The target was the polymerase nucleotidyl transferase domain-containing protein from Synechocystis, possibly a single domain of it.

Target sequence: MATSNLFSQFTLADTLTKLRADLEKRYGDRLAKVILFGSQARGEAESTSDVDILVVLKGKVDPVAEINANSNWLSDFCLETEQLVNCLYLSDTDFAHEDTALLKNIRREGILL

Starting nanobody (VHH), numbered sequentially: QVQLVETGGGLVQPGGSLRLSCAASGFNFSIRRMGWARQVPGKGLEWVSYIYTEGSAKYQDSVKGRFTISRDNAKSTVYLQMNSLKPEDTAVYYCATSTRVDDGEDFMDSWGQGTQVTVSS

Predicted structure:
């Protein structure tokens, strides 16, 4: 009955707060960084823009395997928040040493959650 | 432009407590990791604590169990509750954040003007 503050969708801040909380539970001490990037981080997002996230983990990371391991959880997350969230995964070592165009942009423009 | 203003410093006896506050503006405070650093006399700048957007926190070993970082996103404010203060905690304390991402866990590149905390008997 009470519909006071619920508008049937999460704000960006609420989505990112829940996302980081869920990732902290999933990874614990292995979680090194959670970084918002792309149009949301640049302040250029439109109403239908995806939420792009880089998850940096301590230790060895197979990025494709990590995406697959998280696919069900992320699908449920996106359904609950009504946001399109994309997560990429990378080791802290690769984040520190790789110099791809994407990682240069993330370091320059990303927001550390 | 990032603006950070620290308050709450002062003179306190060993074993005492202080609560520092940091008012933030000019950026999206609610989604950004925040932290505290300090400049101890005769030493370099060292990190003290940081708090993530969802409220989890990390602490330098020398302050664990004595200091508590917290945030109030509605007020764009971060706090540092400092209990059981020691003379070694004497420092200028800075509220801090990162405007870019680095490979260091304790990297921060934006600070306020600082607030003096002096612990002496």
């Amino acid at each position: 009955m009470a519909t006071s503050n619920l508008f049937s969708q999460f704000t960006l801040a609420d989505t990112l707060t829940k996302l980081r909380a869920d990732l902290e539970k999933r990874y614990g001490d292995r979680l090194a960084k959670v970084i918002l990037f792309g149009s949301q981080a640049r302040g250029e997002a439109e109403s239908t823009s995806d939420v792009d996230i880089l998850v940096v983990l301590k230790g060895k990371v197979d990025p494709v395997a990590e995406i697959n391991a998280n696919s069900n959880w992320l699908s449920d997350f996106c359904l609950e928040t009504e946001q399109l969230v994309n997560c990429l995964y990378l080791s802290d070592t690769d984040f520190a040493h790789e110099d791809t165009a994407l990682l240069k942009n993330i370091r320059r423009e990303g927001i550390l959650l | 432009q990032v603006q950070l203003v620290e308050t709450g410093g002062g003179l306190v006896q060993p074993g005492g407590s202080l609560r520092l506050s940091c008012a933030a503006s000019g950026f999206n405070f609610s989604i950004r990791r925040m932290g505290w650093a300090r400049q101890v006399p005769g030493k370099g700048l060292e990190w003290v604590s940081y708090i993530y957007t969802e409220g989890s926190a990390k602490y330098q070993d020398s302050v664990k169990g004595r200091f508590t970082i917290s945030r109030d996103n509605a007020k764009s404010t971060v706090y540092l509750q400092m209990n059981s203060l020691k003379p070694e905690d004497t420092a200028v304390y800075y509220c801090a954040t990162s405007t870019r991402v680095d490979d260091g866990e304790d990297f921060m590149d934006s600070w306020g003007q600082g607030t003096q905390v002096t612990v002496s008997s």

All structures and binding effects below are model predictions, and experiments might show otherwise.

## Variant 1: V101T

V101T made the modelled interaction much weaker. In CDR3, V101 had rested against target I35, F95 and G110 and formed a backbone hydrogen bond with target R107. The variant could not be placed reliably. Threonine resembles valine in shape, so its hydroxyl was probably ill suited to these nonpolar surroundings.

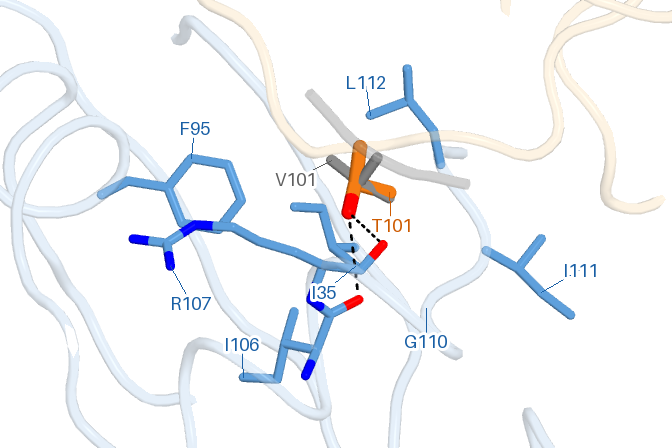
V101T near target I35, F95, R107 and G110, with the old side chain gray, the new one orange and target residues blue. Dashes in these pictures mark polar contacts in a single prediction; the text counts only contacts that most of the models share.

## Variant 2: S56R+K58H

With S56R+K58H in CDR2, the modelled interaction weakened sharply. Binder S56 had only grazed target R20, and binder K58 had no consistent partner. No dependable binding arrangement emerged. An arginine near target R20 may have been repelled, but neither substitution was tested alone.

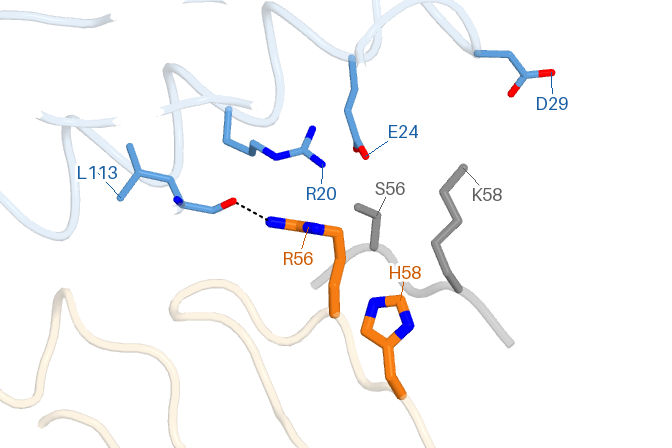
S56R+K58H with target R20, E24, D29 and L113.

## Variant 3: S98N+V101I

S98N+V101I strengthened the modelled interaction and became the parent sequence. I101 kept valine's contacts and also reached target K33 and L112, while N98 brushed target L112, where serine had made no lasting contact. Binder T53 shifted from target R20 to T17. Either CDR3 substitution, or both, could have supplied the gain.

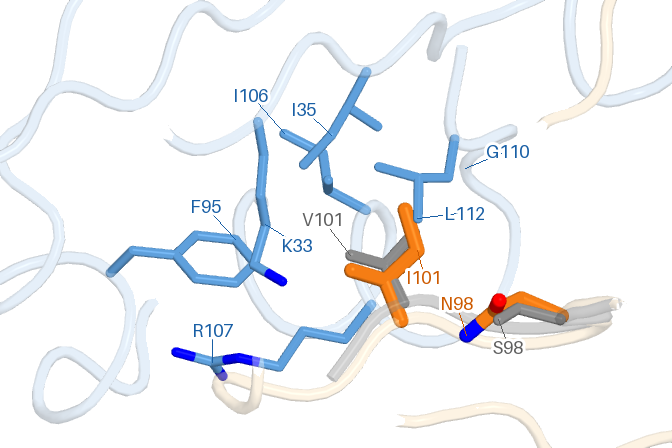
S98N+V101I with target K33, I35, F95, G110 and L112.

## Variant 4: T53A+T99S

The modelled interaction was far weaker with T53A+T99S. In CDR2, T53 had lain against target T17 and L113, whereas alanine only skimmed T17. S99 lost threonine's faint contact with target R108. Backbone hydrogen bonds from binder R33 to target L112 and binder G104 to target K33 also disappeared. Smaller side chains may have left the interface underfilled, though their effects were not separated.

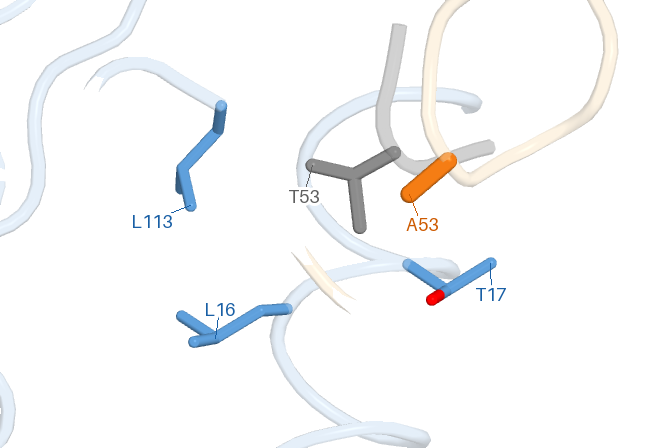
T53A with target L16, T17 and L113.

## Variant 5: R32A

R32A greatly weakened the modelled interaction. This CDR1 arginine had leaned on target I111, while alanine made only marginal contact with target L112. Binder T53 gained a hydrogen bond to target T17, but binder I101 lost contact with target K33. Arginine's long aliphatic stem probably provided packing that a methyl group could not.

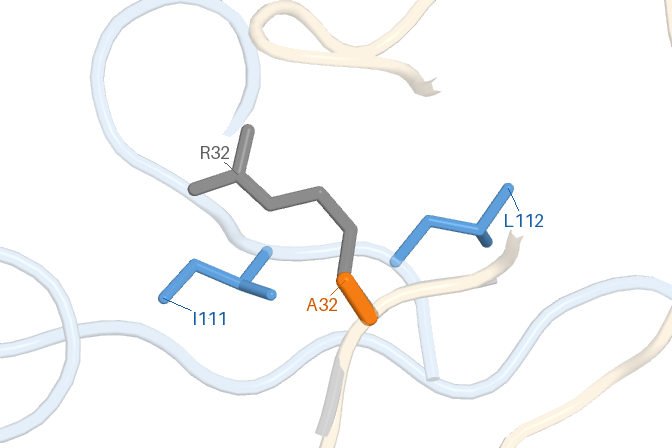
R32A with target I111 and L112.

## Variant 6: Y52P

Y52P left the modelled interaction much weaker. Y52 had contacted target R20 and L113, and the variant had no trustworthy placement on the target. Proline removed the aromatic ring and may also have distorted the CDR2 backbone.

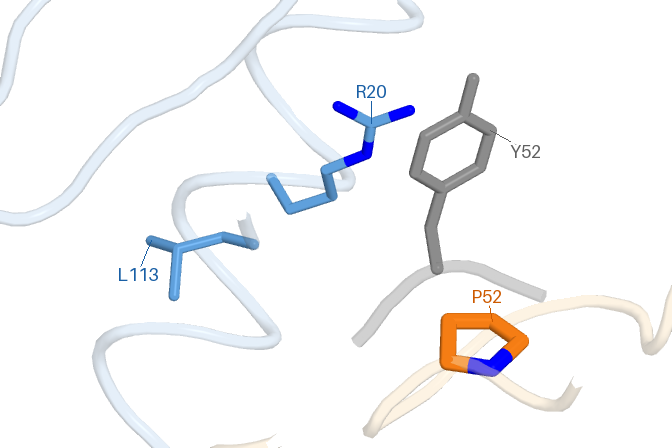
Y52P with target R20 and L113.

## Variant 7: I31Y+I101D

For I31Y+I101D, the modelled interaction weakened drastically. I31 in CDR1 had nestled against target A13, L16 and I111, and I101 had occupied the patch around target I35 and F95. The complex could not be modelled with confidence. Tyrosine's bulk and aspartate's charge in a nonpolar site were both plausible causes.

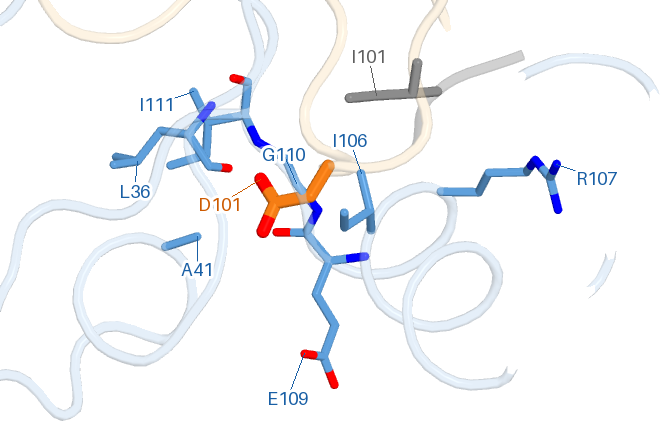
I101D, with the variant laid onto the parent's pose, near target L36, I106, R107, G110 and I111.

## Variant 8: E105D

E105D produced a far weaker modelled interaction. E105 in CDR3 had lightly touched target K33 and K58, and the shorter aspartate kept only the K33 contact. Reduced reach may have mattered, but so small a contact change did not explain the size of the loss.

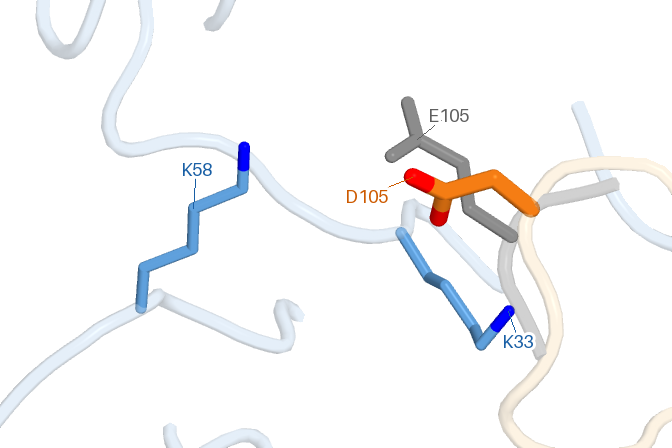
E105D with target K33 and K58.

## Variant 9: T53I

The modelled interaction grew stronger with T53I, which was carried into the parent sequence. Isoleucine retained threonine's contacts with target T17 and L113 and added L16 and R20. Binder D103 gained a hydrogen bond involving backbone with target K33, while binder Y52 lost contact with target L113. The larger, nonpolar side chain probably fitted better between the target's helix and its C-terminal residue.

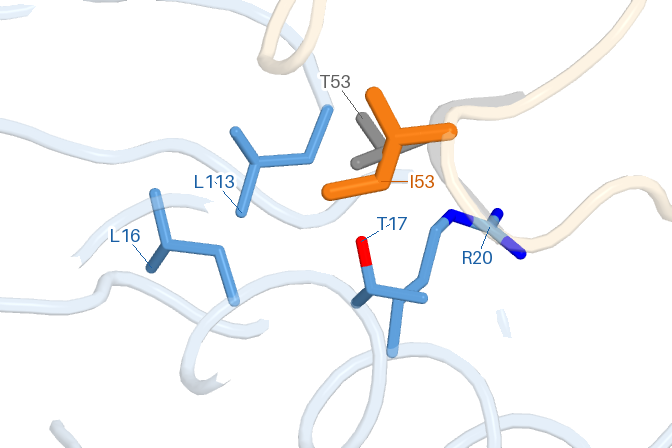
T53I with target L16, T17, R20 and L113.

## Variant 10: I53F

I53F weakened the modelled interaction severely. Phenylalanine met the same target residues as isoleucine, but binder R33 lost its backbone hydrogen bond with target L112, and binder E54 no longer lay against target R20 and A21. The ring was probably too bulky to fit without displacing neighboring contacts.

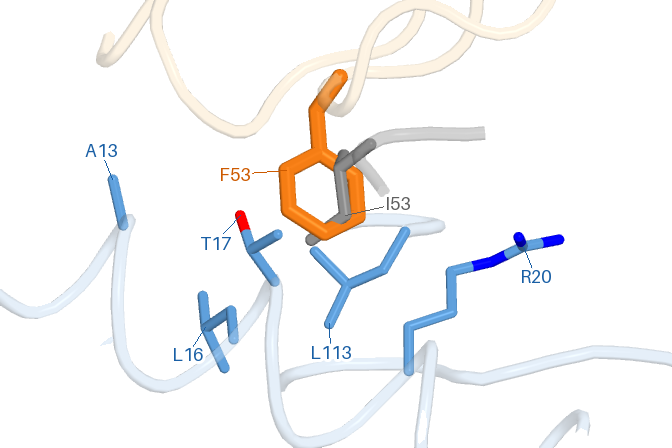
I53F with target A13, L16, T17, R20 and L113.

## Variant 11: I101Y

A much weaker modelled interaction followed I101Y. Tyrosine still contacted target K33, I35, F95 and L112 and hydrogen bonded to K33, but it lost target G110 and the backbone bond with target R107. Binder D102, D103 and G104 all lost their hydrogen bonds to target K33. The large ring apparently pushed CDR3 out of position.

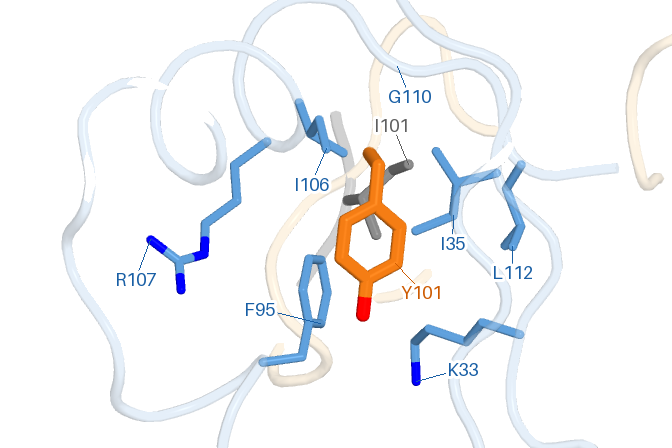
I101Y with target K33, I35, F95, R107, G110 and L112.

## Variant 12: Y52L+N98D

Y52L+N98D also made the modelled interaction far weaker. Y52 had rested on target R20, whereas leucine only brushed R20 and L113. D98, like asparagine, grazed target L112, but binder R33 lost its backbone bond to that residue. Together with Y52P, this suggested a role for the aromatic ring, although the new charge at 98 could have contributed.

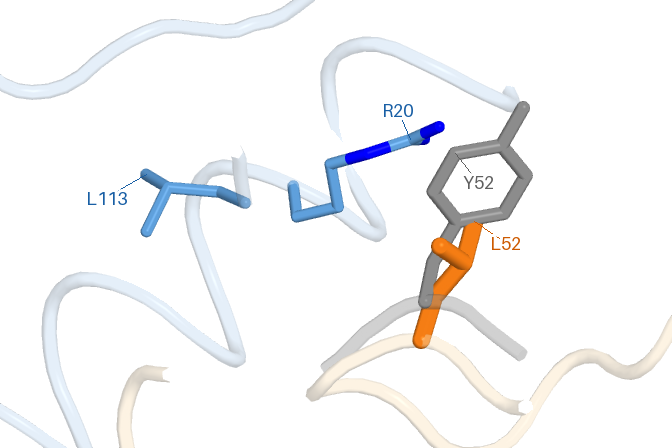
Y52L with target R20 and L113.

## Variant 13: R33K+E54D

With R33K+E54D, the modelled interaction became weaker. Lysine at binder position 33 preserved both the packing and the backbone bond with target L112. D54 kept the salt bridge to target R20 and escaped the nearby like charge of target E24, but lost contact with target T17. Shortening residue 54 may have cost useful packing, though R33K could not be excluded.

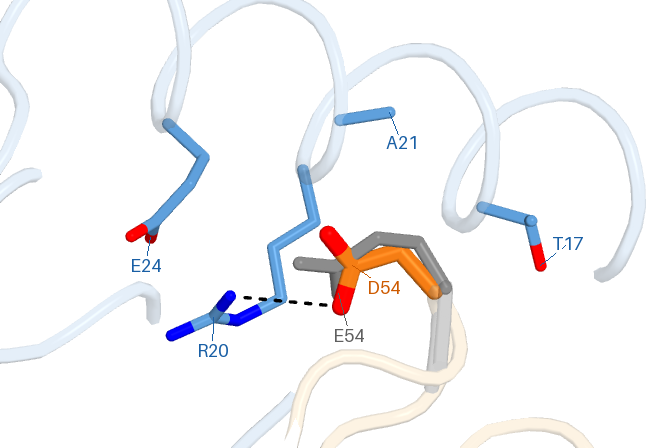
E54D with target T17, R20, A21 and E24.

## Variant 14: I53F+E105P

I53F+E105P gave a much weaker modelled interaction. F53 lost isoleucine's contact with target R20 and disturbed binder R33 and E54 as before. E105 formed a salt bridge with target K58 in this parent, whereas proline had no stable partner. Since I53F alone had been very damaging, the cost of E105P remained unclear.

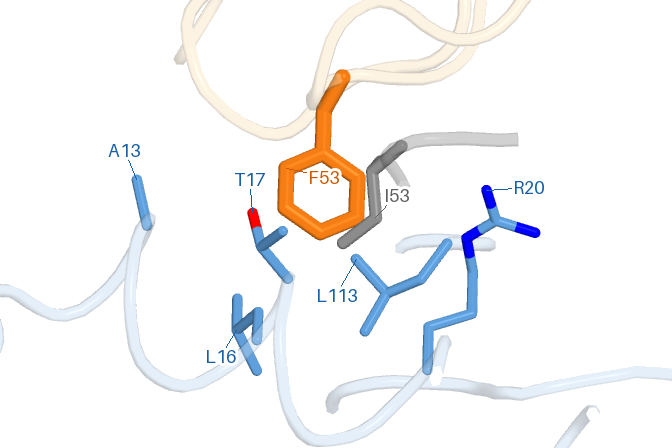
I53F with target A13, L16, T17, R20 and L113.

## Variant 15: I101V

I101V left the modelled interaction essentially unchanged, and the parent sequence was retained. Valine gave up target K33 and L112 but kept I35, F95, G110 and the R107 backbone bond. Isoleucine's extra contacts thus seemed dispensable here, hinting that S98N had contributed to the gain in variant 3, although the background now included I53.

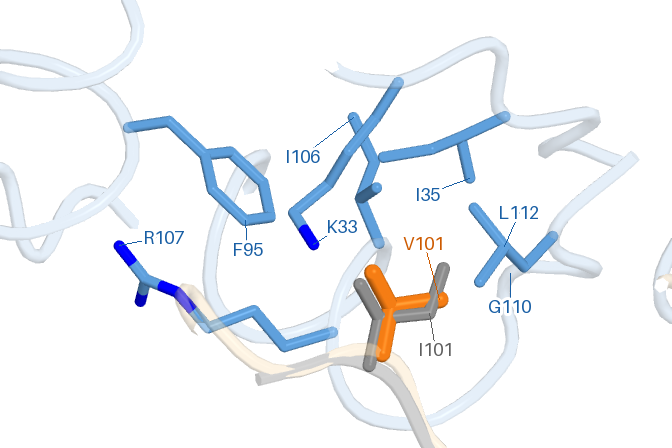
I101V with target K33, I35, F95, G110 and L112.

## Variant 16: E54G

E54G weakened the modelled interaction. Glycine lost the salt bridge to target R20 and the contact with A21, keeping only a slight touch on T17. Relief from repulsion by target E24, and a new hydrogen bond to it from binder S56, apparently did not compensate.

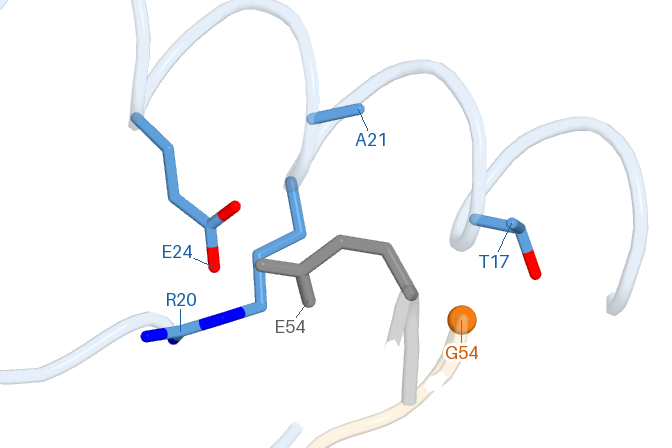
E54G with target T17, R20, A21 and E24.

## Final design and target preferences

The best design, variant 9, carried T53I+S98N+V101I. Its modelled interaction was much stronger than that of the starting nanobody, and its interface was predicted with confidence.

Final sequence: QVQLVETGGGLVQPGGSLRLSCAASGFNFSIRRMGWARQVPGKGLEWVSYIYIEGSAKYQDSVKGRFTISRDNAKSTVYLQMNSLKPEDTAVYYCATNTRIDDGEDFMDSWGQGTQVTVSS

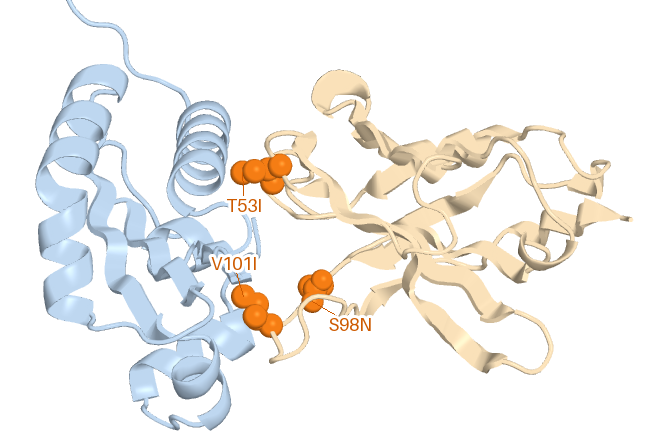
The final complex, with the target pale blue, the binder pale orange and side chains differing from the start as orange spheres.

The predictions favored medium-sized, branched, nonpolar side chains at two binder positions: isoleucine at 53, against target L16, T17, R20 and L113, and isoleucine or valine at 101, against target I35, F95 and G110. They also favored keeping R32 against target I111, Y52 and E54 at target R20, and E105 within reach of target K58. I31 on target A13, L16 and I111, and N98 near target L112, belonged to the best design but were never varied alone.

Hydrogen bonds involving backbone linked binder R33 to target L112, binder I101 to target R107, and binder residues 102–104 to target K33, and several weaker variants lost some of them. The predictions argued against aromatic rings at 53 or 101, a polar side chain at 101, proline at 52, and shortened side chains at 32, 54 or 105.